# Sequence changes in a minibinder against a cytidyltransferase-like protein

The target was a cytidyltransferase-like domain-containing protein from Roseobacteraceae.

Target sequence: MIHTSAPTRAGHGTMPSAATGQPVRNVLTYGAFDGLTVDHAQWLRRLSRLGSDLIVGCTTDDFCSYLGTPVHTPFKTRRAMLESCRFVSRVIAVDGWEQRWSDIVNHDISILVLPEGARQELEGLDAIVQVLEIPTAWPVPKSDYPRAALTA

Starting binder sequence: MEEERRRYVRRKNGRLIFLDILIVREDGKIRIYVFLKTDDGEDIDGQLFKVELDDEDVARTVISNFEKLVQ

A model of the two together, with the target as the first chain:
């Protein structure tokens, strides 16, 4: 009987997280992350503490250009840097904001994190995910995912 | 096998930032290890980034981007 008793933690790590659907708290944030700084690293660490895994949706070069905010670092490099970060569990490519619904569902996201003042895409999303604004120490380049984010 | 270390100390907004980048070249692989410490109580223990690459141009770009951590 000794082979099944291991309840020393608050309910994670002992059992798979698929049971009632809440031990896993995956965290999602989006951004280009063009030119990582210490402020980005500290922010990613804070996000990683909110849950089990931190997933970063990294915007592709083409999408950044479409948005009018081109990046200086190619997507391949930005992705590699994020994937190398200890606080980041997974990086997904972002080609359009409409994918946020699938991203939340397909990756079992519990918490969507936005920089302060960038919550324009909340309509409808806050029905399926908890939304948190967490301040950044850097200027958010463009927070206008505006009309598409506001219409749902 | 070749090792290179790049160490930076910067003061930014009243805090000290210590950046240590270790670059190891062996068997056609380039391994980059990045350590970051600050004195502001925002605890980042241990290795912050680790990446393995096999392309020198990509590695050069990645290293240059890690150096921006102290900006």

All structures and effects on binding described here came from computation, and none was measured.

## Aspartate 43, isoleucine 44 and aspartate 45 to tryptophan; leucine 48 to glutamate

In a loop of the starting binder, Asp43 and Asp45 made backbone hydrogen bonds with target Arg45 and Arg86, respectively, and Ile44 lay against target Ala41, Arg45 and Phe87. Binder Leu48, in strand 4, paired its backbone with target Arg86 and touched Phe87.

The predicted consequence was weaker binding than that of the starting design, which remained the reference, or best design so far. The binder shifted, Trp43 and Trp44 found no steady partners, and Glu48 lost the backbone pairing, although Trp45 met target Arg45. Crowding and lost hydrophobic contact may both have contributed.

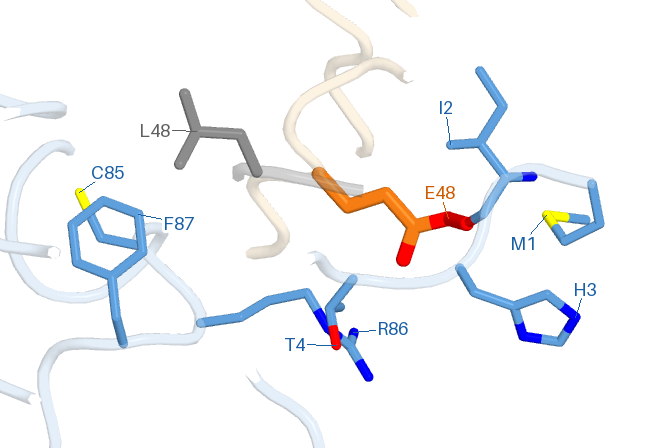
Leucine 48 to glutamate near target Cys85, Arg86 and Phe87, with the old side chain gray, the new one orange and target residues blue. These views use one predicted model apiece and draw its polar contacts as dashes; the text follows the consensus of the predictions, so the two can differ.

## Aspartate 40 to proline, leucine 48 to phenylalanine, lysine 50 to arginine, valine 51 to tyrosine

The binder's loop residue Asp40 hydrogen-bonded to target Gln42. In strand 4, Leu48 and Lys50 paired with the target backbone at Arg86 and Ser84, and binder Val51 rested on that serine.

Against the reference, this mutant was predicted to be far worse. It could not be placed reliably on the target. Larger side chains may have obstructed the strand pairing, or proline may have distorted the loop.

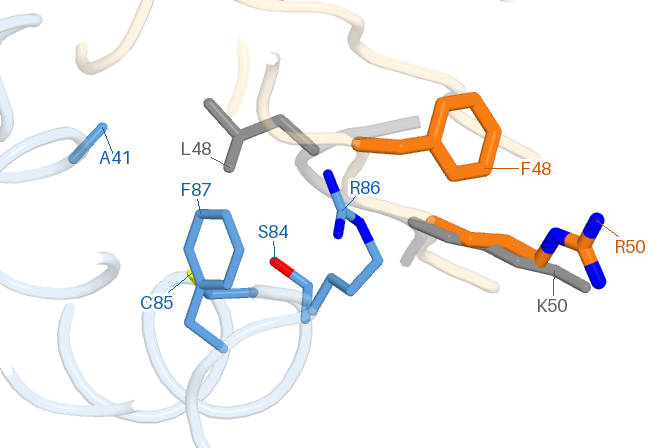
Leucine 48 to phenylalanine and lysine 50 to arginine, overlaid on the reference pose near target Ser84, Arg86 and Phe87.

## Leucine 36 to glutamate, phenylalanine 49 to valine

Binder Leu36, in strand 3, touched target Val38. Binder Phe49, in strand 4, sat against target Leu36, Met81, Ser84 and Cys85.

Following these changes, the target was expected to be bound far less well than by the reference. No dependable binding arrangement emerged, plausibly because one hydrophobic contact acquired a charge while the other shrank.

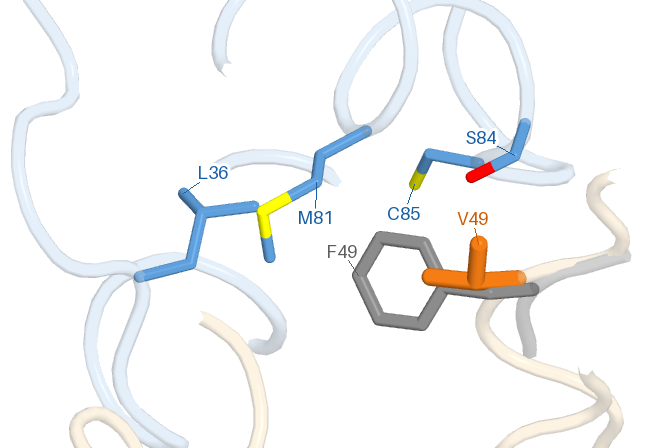
Phenylalanine 49 to valine, overlaid on the reference pose beside target Leu36, Met81, Ser84 and Cys85.

## Aspartate 45 to asparagine, valine 62 to isoleucine

Binder Asp45 had a backbone hydrogen bond with target Arg86, while Val62, in the binder's helix, grazed target Thr77 and Met81.

This mutant lost predicted affinity. Asn45 kept the bond, but Ile62 made no steady contact, and binder Arg15 and Ile17 lost their links to target Gln42 and Val38, respectively. Neither change could be singled out as the cause.

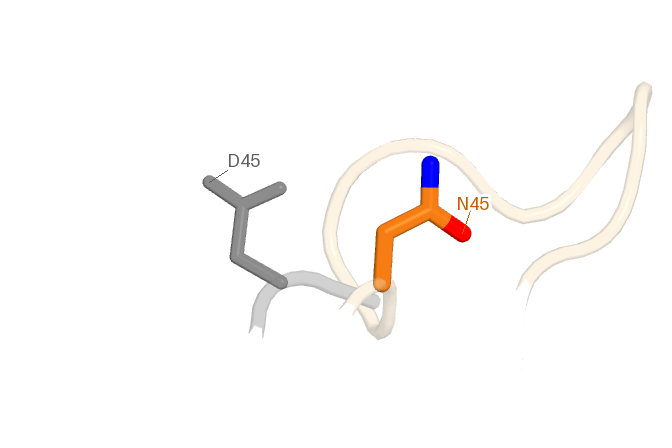
Aspartate 45 to asparagine, with the reference binder overlaid on the mutant's pose.

## Leucine 69 to arginine

Near the end of the binder's helix, Leu69 contacted target Leu36 and Thr37 and shared a backbone-to-backbone hydrogen bond with target Val38.

The computed consequence was greatly weakened binding, with no reliable placement of the binder. A long, charged side chain probably did not suit this largely nonpolar site.

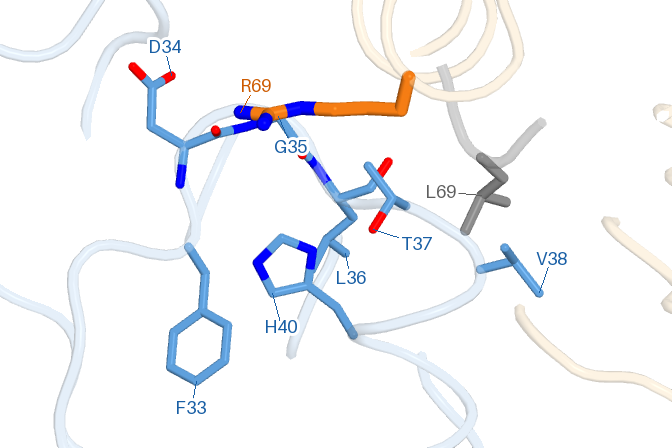
Leucine 69 to arginine, overlaid on the reference pose near target Leu36, Thr37 and Val38.

## Glutamine 47 to leucine

Binder Gln47, in the loop before strand 4, made a backbone hydrogen bond with target Arg86.

Compared with the reference, the mutant was predicted to bind better, and it became the new reference. Leu47 kept the bond, and binder Asp43 gained packing and a salt bridge with target Arg45, while some contacts with target Val38 and Gln42 were lost. Since leucine added no contact itself, it may have acted through the loop's conformation.

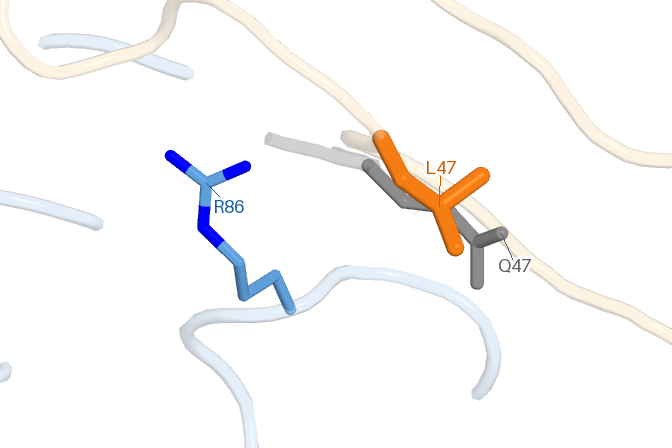
Glutamine 47 to leucine beside target Arg86.

## Phenylalanine 66 to methionine

Phe66, in the binder's helix, lay against target Met81.

After this change, the target was predicted to be bound far more weakly than by the reference. Met66 still touched the same residue, so the contacts did not explain the loss. The rigid ring may have supported the local packing better than a flexible chain.

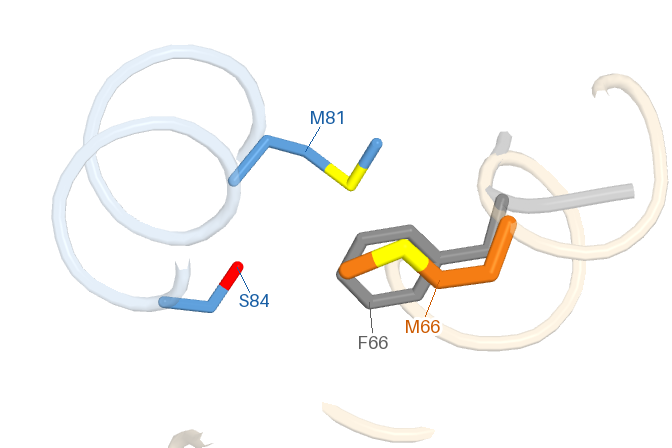
Phenylalanine 66 to methionine near target Met81 and Ser84.

## Leucine 36 to tryptophan, aspartate 43 to tyrosine

Binder Leu36 only brushed target Val38 in the reference. Binder Asp43 had its salt bridge with target Arg45 and a backbone hydrogen bond with target Arg86.

The mutant suffered a large loss of predicted affinity, and its position on the target was uncertain. Removal of the negative charge, the bulk of tryptophan, or both could have been responsible.

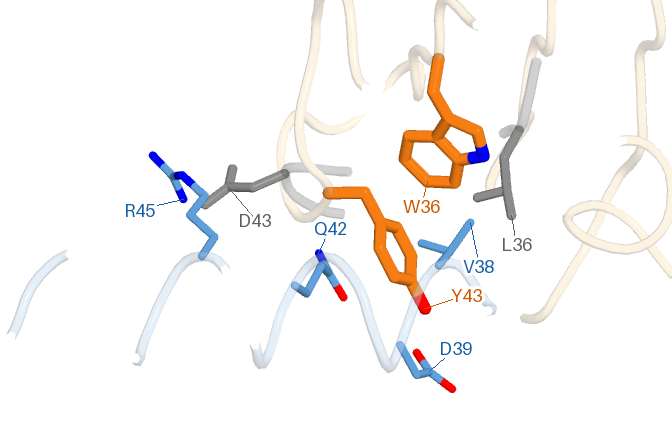
Aspartate 43 to tyrosine and leucine 36 to tryptophan near target Val38, Gln42 and Arg45.

## Phenylalanine 49 to glutamine

The ring of binder Phe49 contacted target Leu36, Ser84 and Cys85.

The modelled consequence of replacing it was much weaker binding, without a trustworthy arrangement of the complex. A polar amide was probably a poor substitute for a broad hydrophobic ring on this patch.

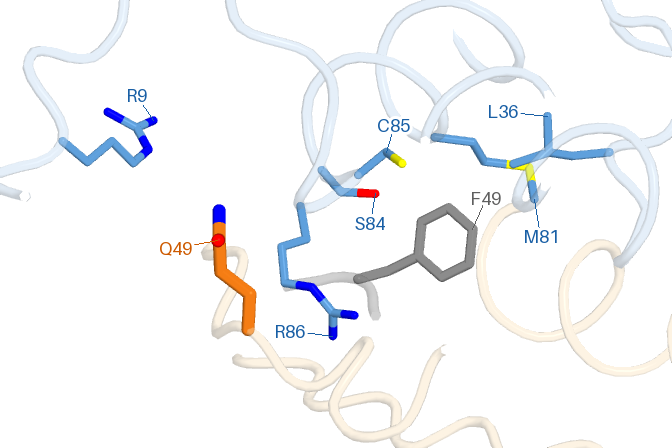
Phenylalanine 49 to glutamine, overlaid on the reference pose near target Leu36, Met81, Ser84 and Cys85.

## Aspartate 43 to asparagine, phenylalanine 66 to tyrosine

Binder Asp43 paired its charge with target Arg45, and binder Phe66 touched target Met81.

Relative to the reference, predicted binding was worse. Tyr66 kept its contact and added a hydrogen bond to target Ser84, but Asn43 only skimmed target Arg45, and its loop neighbors lost contacts. Losing the salt bridge may have outweighed the new bond, although tyrosine could have carried its own cost.

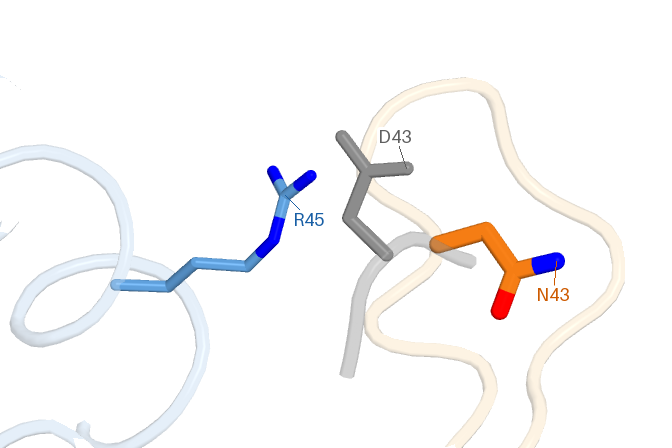
Aspartate 43 to asparagine beside target Arg45.

## Leucine 47 to glutamate

Binder Leu47 engaged target Arg86 through a backbone hydrogen bond.

Following the change, the target was expected to be bound far less well. Glu47 kept that bond but formed no salt bridge. Binder Asp43 lost its salt bridge with target Arg45, and binder Glu42 took it over. Another negative charge may have rearranged this already acidic loop.

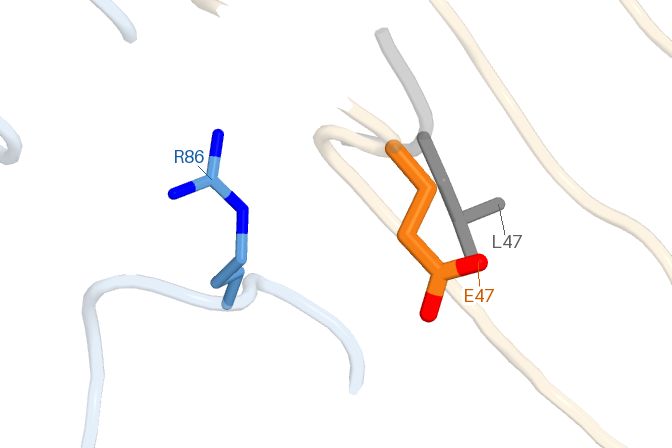
Leucine 47 to glutamate beside target Arg86.

## Arginine 15 to tyrosine, leucines 36 and 69 to methionine, leucine 48 to glutamine

Binder Arg15, in strand 2, grazed target Val38 and Gln42, and binder Leu36 brushed the same valine. Binder Leu48 lay against target Ala41 and Phe87, and binder Leu69 against target Thr37.

This mutant's predicted affinity fell sharply. Tyr15 hydrogen-bonded to target Gln42, and both methionines reached target Val38. Gln48 kept the backbone pairing, but both it and binder Ile44 lost contact with target Ala41 and Phe87. Uncovering that hydrophobic patch was a plausible cause, though no change was isolated.

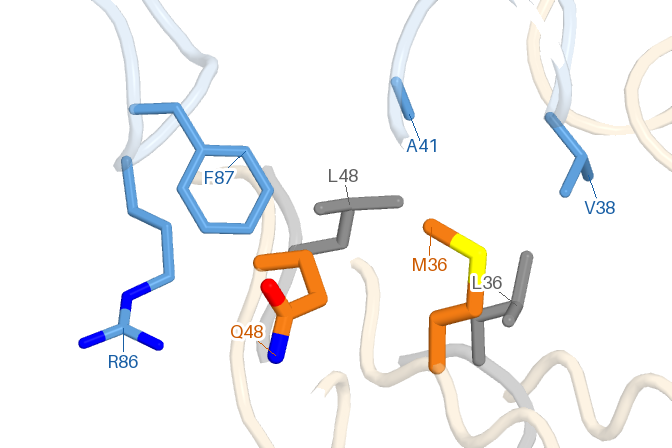
Leucine 48 to glutamine and leucine 36 to methionine near target Val38, Ala41, Arg86 and Phe87.

## Aspartate 43 and glycine 46 to asparagine, valine 62 to glutamine, phenylalanine 66 to leucine

In the binder's loop, Asp43 held target Arg45 and Gly46 grazed target Arg86. In its helix, Val62 lightly touched target Thr77, Ala80 and Met81, and Phe66 rested on that methionine.

The predicted consequence was severely weakened binding. No reliable complex was obtained, so the cause remained open, although losing both the salt bridge and the aromatic ring was consistent with earlier declines.

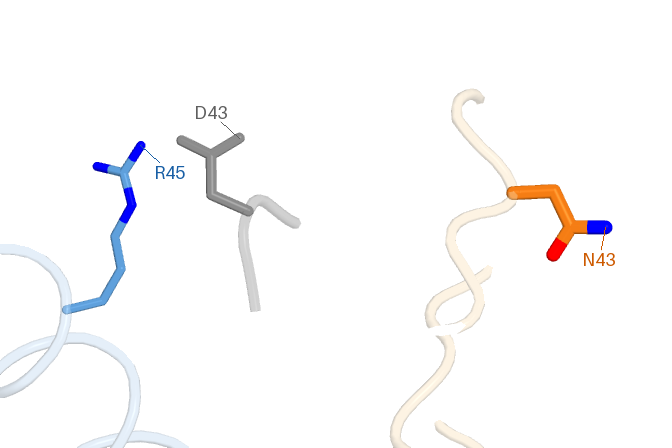
Aspartate 43 to asparagine, overlaid on the reference pose beside target Arg45.

## Asparagine 65 to histidine

Asn65, in the binder's helix, contacted target Met81.

Against the reference, the mutant was computed to bind worse. His65 reached target Thr73, Thr77 and Met81, and binder Leu69 regained its backbone bond with target Val38, while binder Ile44 lost target Ala41. These mostly added contacts did not explain the decline.

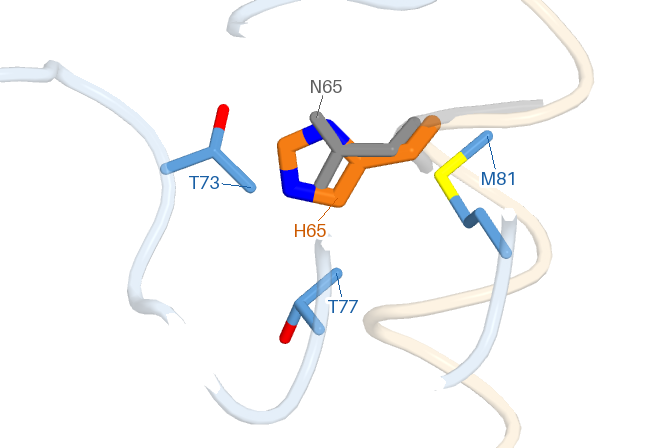
Asparagine 65 to histidine near target Thr73, Thr77 and Met81.

## Phenylalanine 49 to tyrosine

Binder Phe49 occupied the patch formed by target Leu36, Ser84 and Cys85.

After this change, the target was predicted to be bound about as well as by the reference, which was retained. Tyr49 made the same contacts, suggesting that the ring mattered and the added hydroxyl was tolerated.

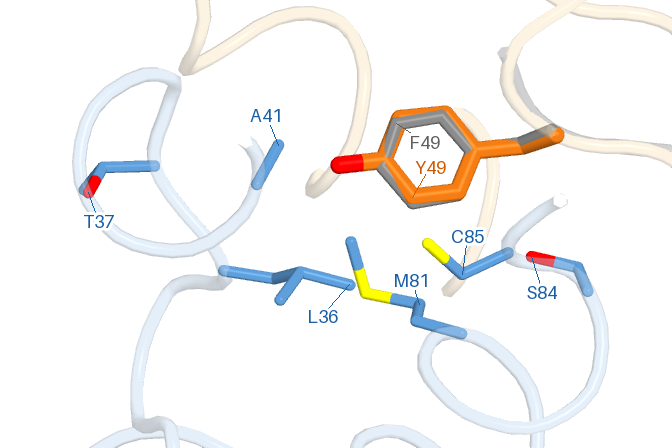
Phenylalanine 49 to tyrosine near target Leu36, Met81, Ser84 and Cys85.

## Isoleucine 44 to leucine, threonine 61 to isoleucine, valine 62 to methionine, lysine 68 to phenylalanine

Binder Ile44 contacted target Ala41, Gln42, Arg45 and Phe87. Along the binder's helix, Thr61 touched target Thr77, Val62 made only glancing contacts, and Lys68 had no steady partner.

The mutant gained predicted affinity and became the reference. Leu44 and Ile61 kept their predecessors' partners, Met62 settled against target Ala80 and Met81, and Phe68 covered target Gly35 and Thr37. Contacts with target Val38 also returned, while binder Val51 loosened from target Ser84. Broader hydrophobic packing along the helix probably helped, but the individual contributions were not separated.

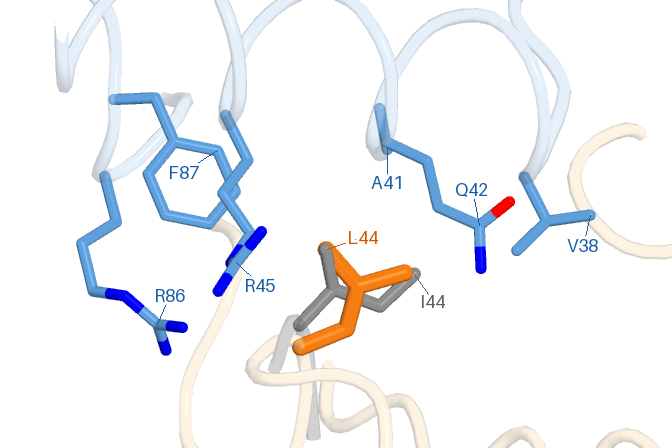
Isoleucine 44 to leucine near target Ala41, Gln42, Arg45 and Phe87.

## Valine 51 to isoleucine, asparagine 65 to glutamine

Binder Val51 now scarcely reached target Ser84, and binder Asn65 touched target Met81.

The predicted consequence was stronger binding, and both changes entered the reference. Ile51 restored packing against target Ser84, and Gln65 spanned target Thr77 and Met81. Each side chain grew by one carbon while keeping its chemical character, which may have closed small gaps.

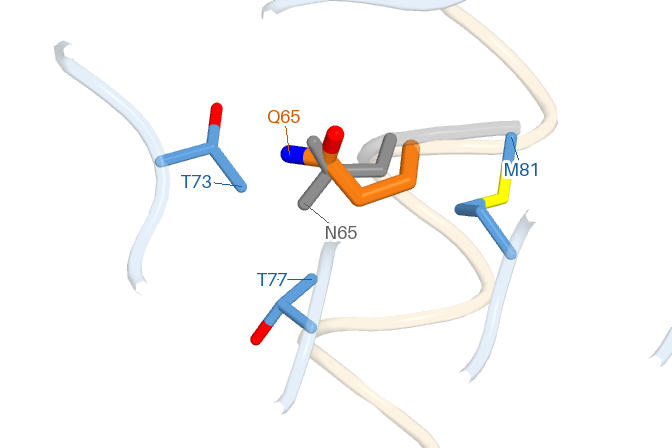
Asparagine 65 to glutamine near target Thr73, Thr77 and Met81.

## Lysine 12 to leucine, arginine 15 to lysine

Binder Lys12, in strand 1, lay against target Val38. Binder Arg15 formed a salt bridge with target Asp39 and a hydrogen bond with target Gln42.

Predicted binding was roughly equivalent to that of the reference, which was kept. Leu12 and Lys15 only brushed target Val38 and Gln42, respectively, suggesting that the lost interactions contributed little overall.

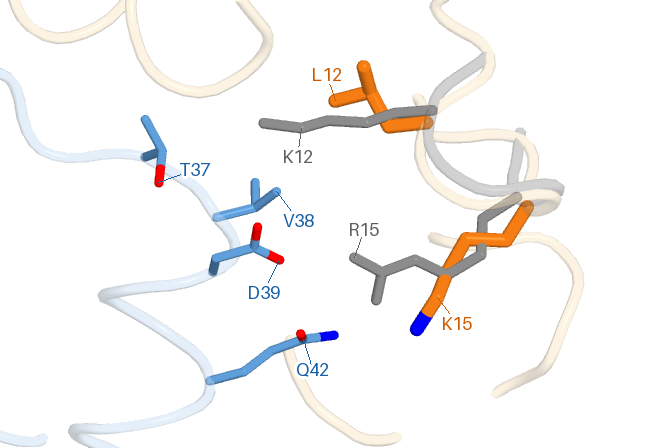
Lysine 12 to leucine and arginine 15 to lysine near target Val38, Asp39 and Gln42.

## The final design

The best design combined glutamine 47 to leucine, isoleucine 44 to leucine, threonine 61 to isoleucine, valine 62 to methionine, lysine 68 to phenylalanine, valine 51 to isoleucine and asparagine 65 to glutamine. It was predicted to bind far better than the starting design, and its interface was modelled with confidence.

Final binder sequence: MEEERRRYVRRKNGRLIFLDILIVREDGKIRIYVFLKTDDGEDLDGLLFKIELDDEDVARIMISQFEFLVQ

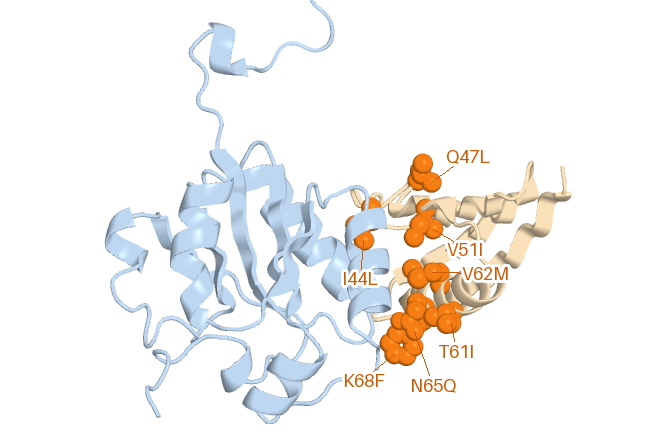
The final complex, with the target pale blue, the binder pale orange and side chains that differ from the start as orange spheres.

## What the predictions favored

The predictions favored a binder strand paired through positions 48 and 50 with the backbone of target Arg86 and Ser84, surrounded by hydrophobic side chains. These were phenylalanine or tyrosine at 49, against target Leu36, Ser84 and Cys85, and aliphatic residues at 44 and 48, against target Phe87. The binder's loop did best with leucine at 47 and with aspartate at 43 facing target Arg45.

On the binder's helix, the preferred residues were Phe66 against target Met81 and Leu69 against target Thr37. Binder Met62, Phe68, Gln65 and Ile51 extended the packing, although each was tested only alongside other changes. Binder positions 12 and 15 tolerated leucine and lysine.

Single changes argued against glutamate at binder position 47, glutamine at 49, histidine at 65, methionine at 66 and arginine at 69. Combined changes suggested also avoiding polar residues at 48 and clusters of added aromatics in the loop or strand 4. Extra contacts alone did not ensure better predicted binding, and every gain kept the strand pairing and its main hydrophobic contacts.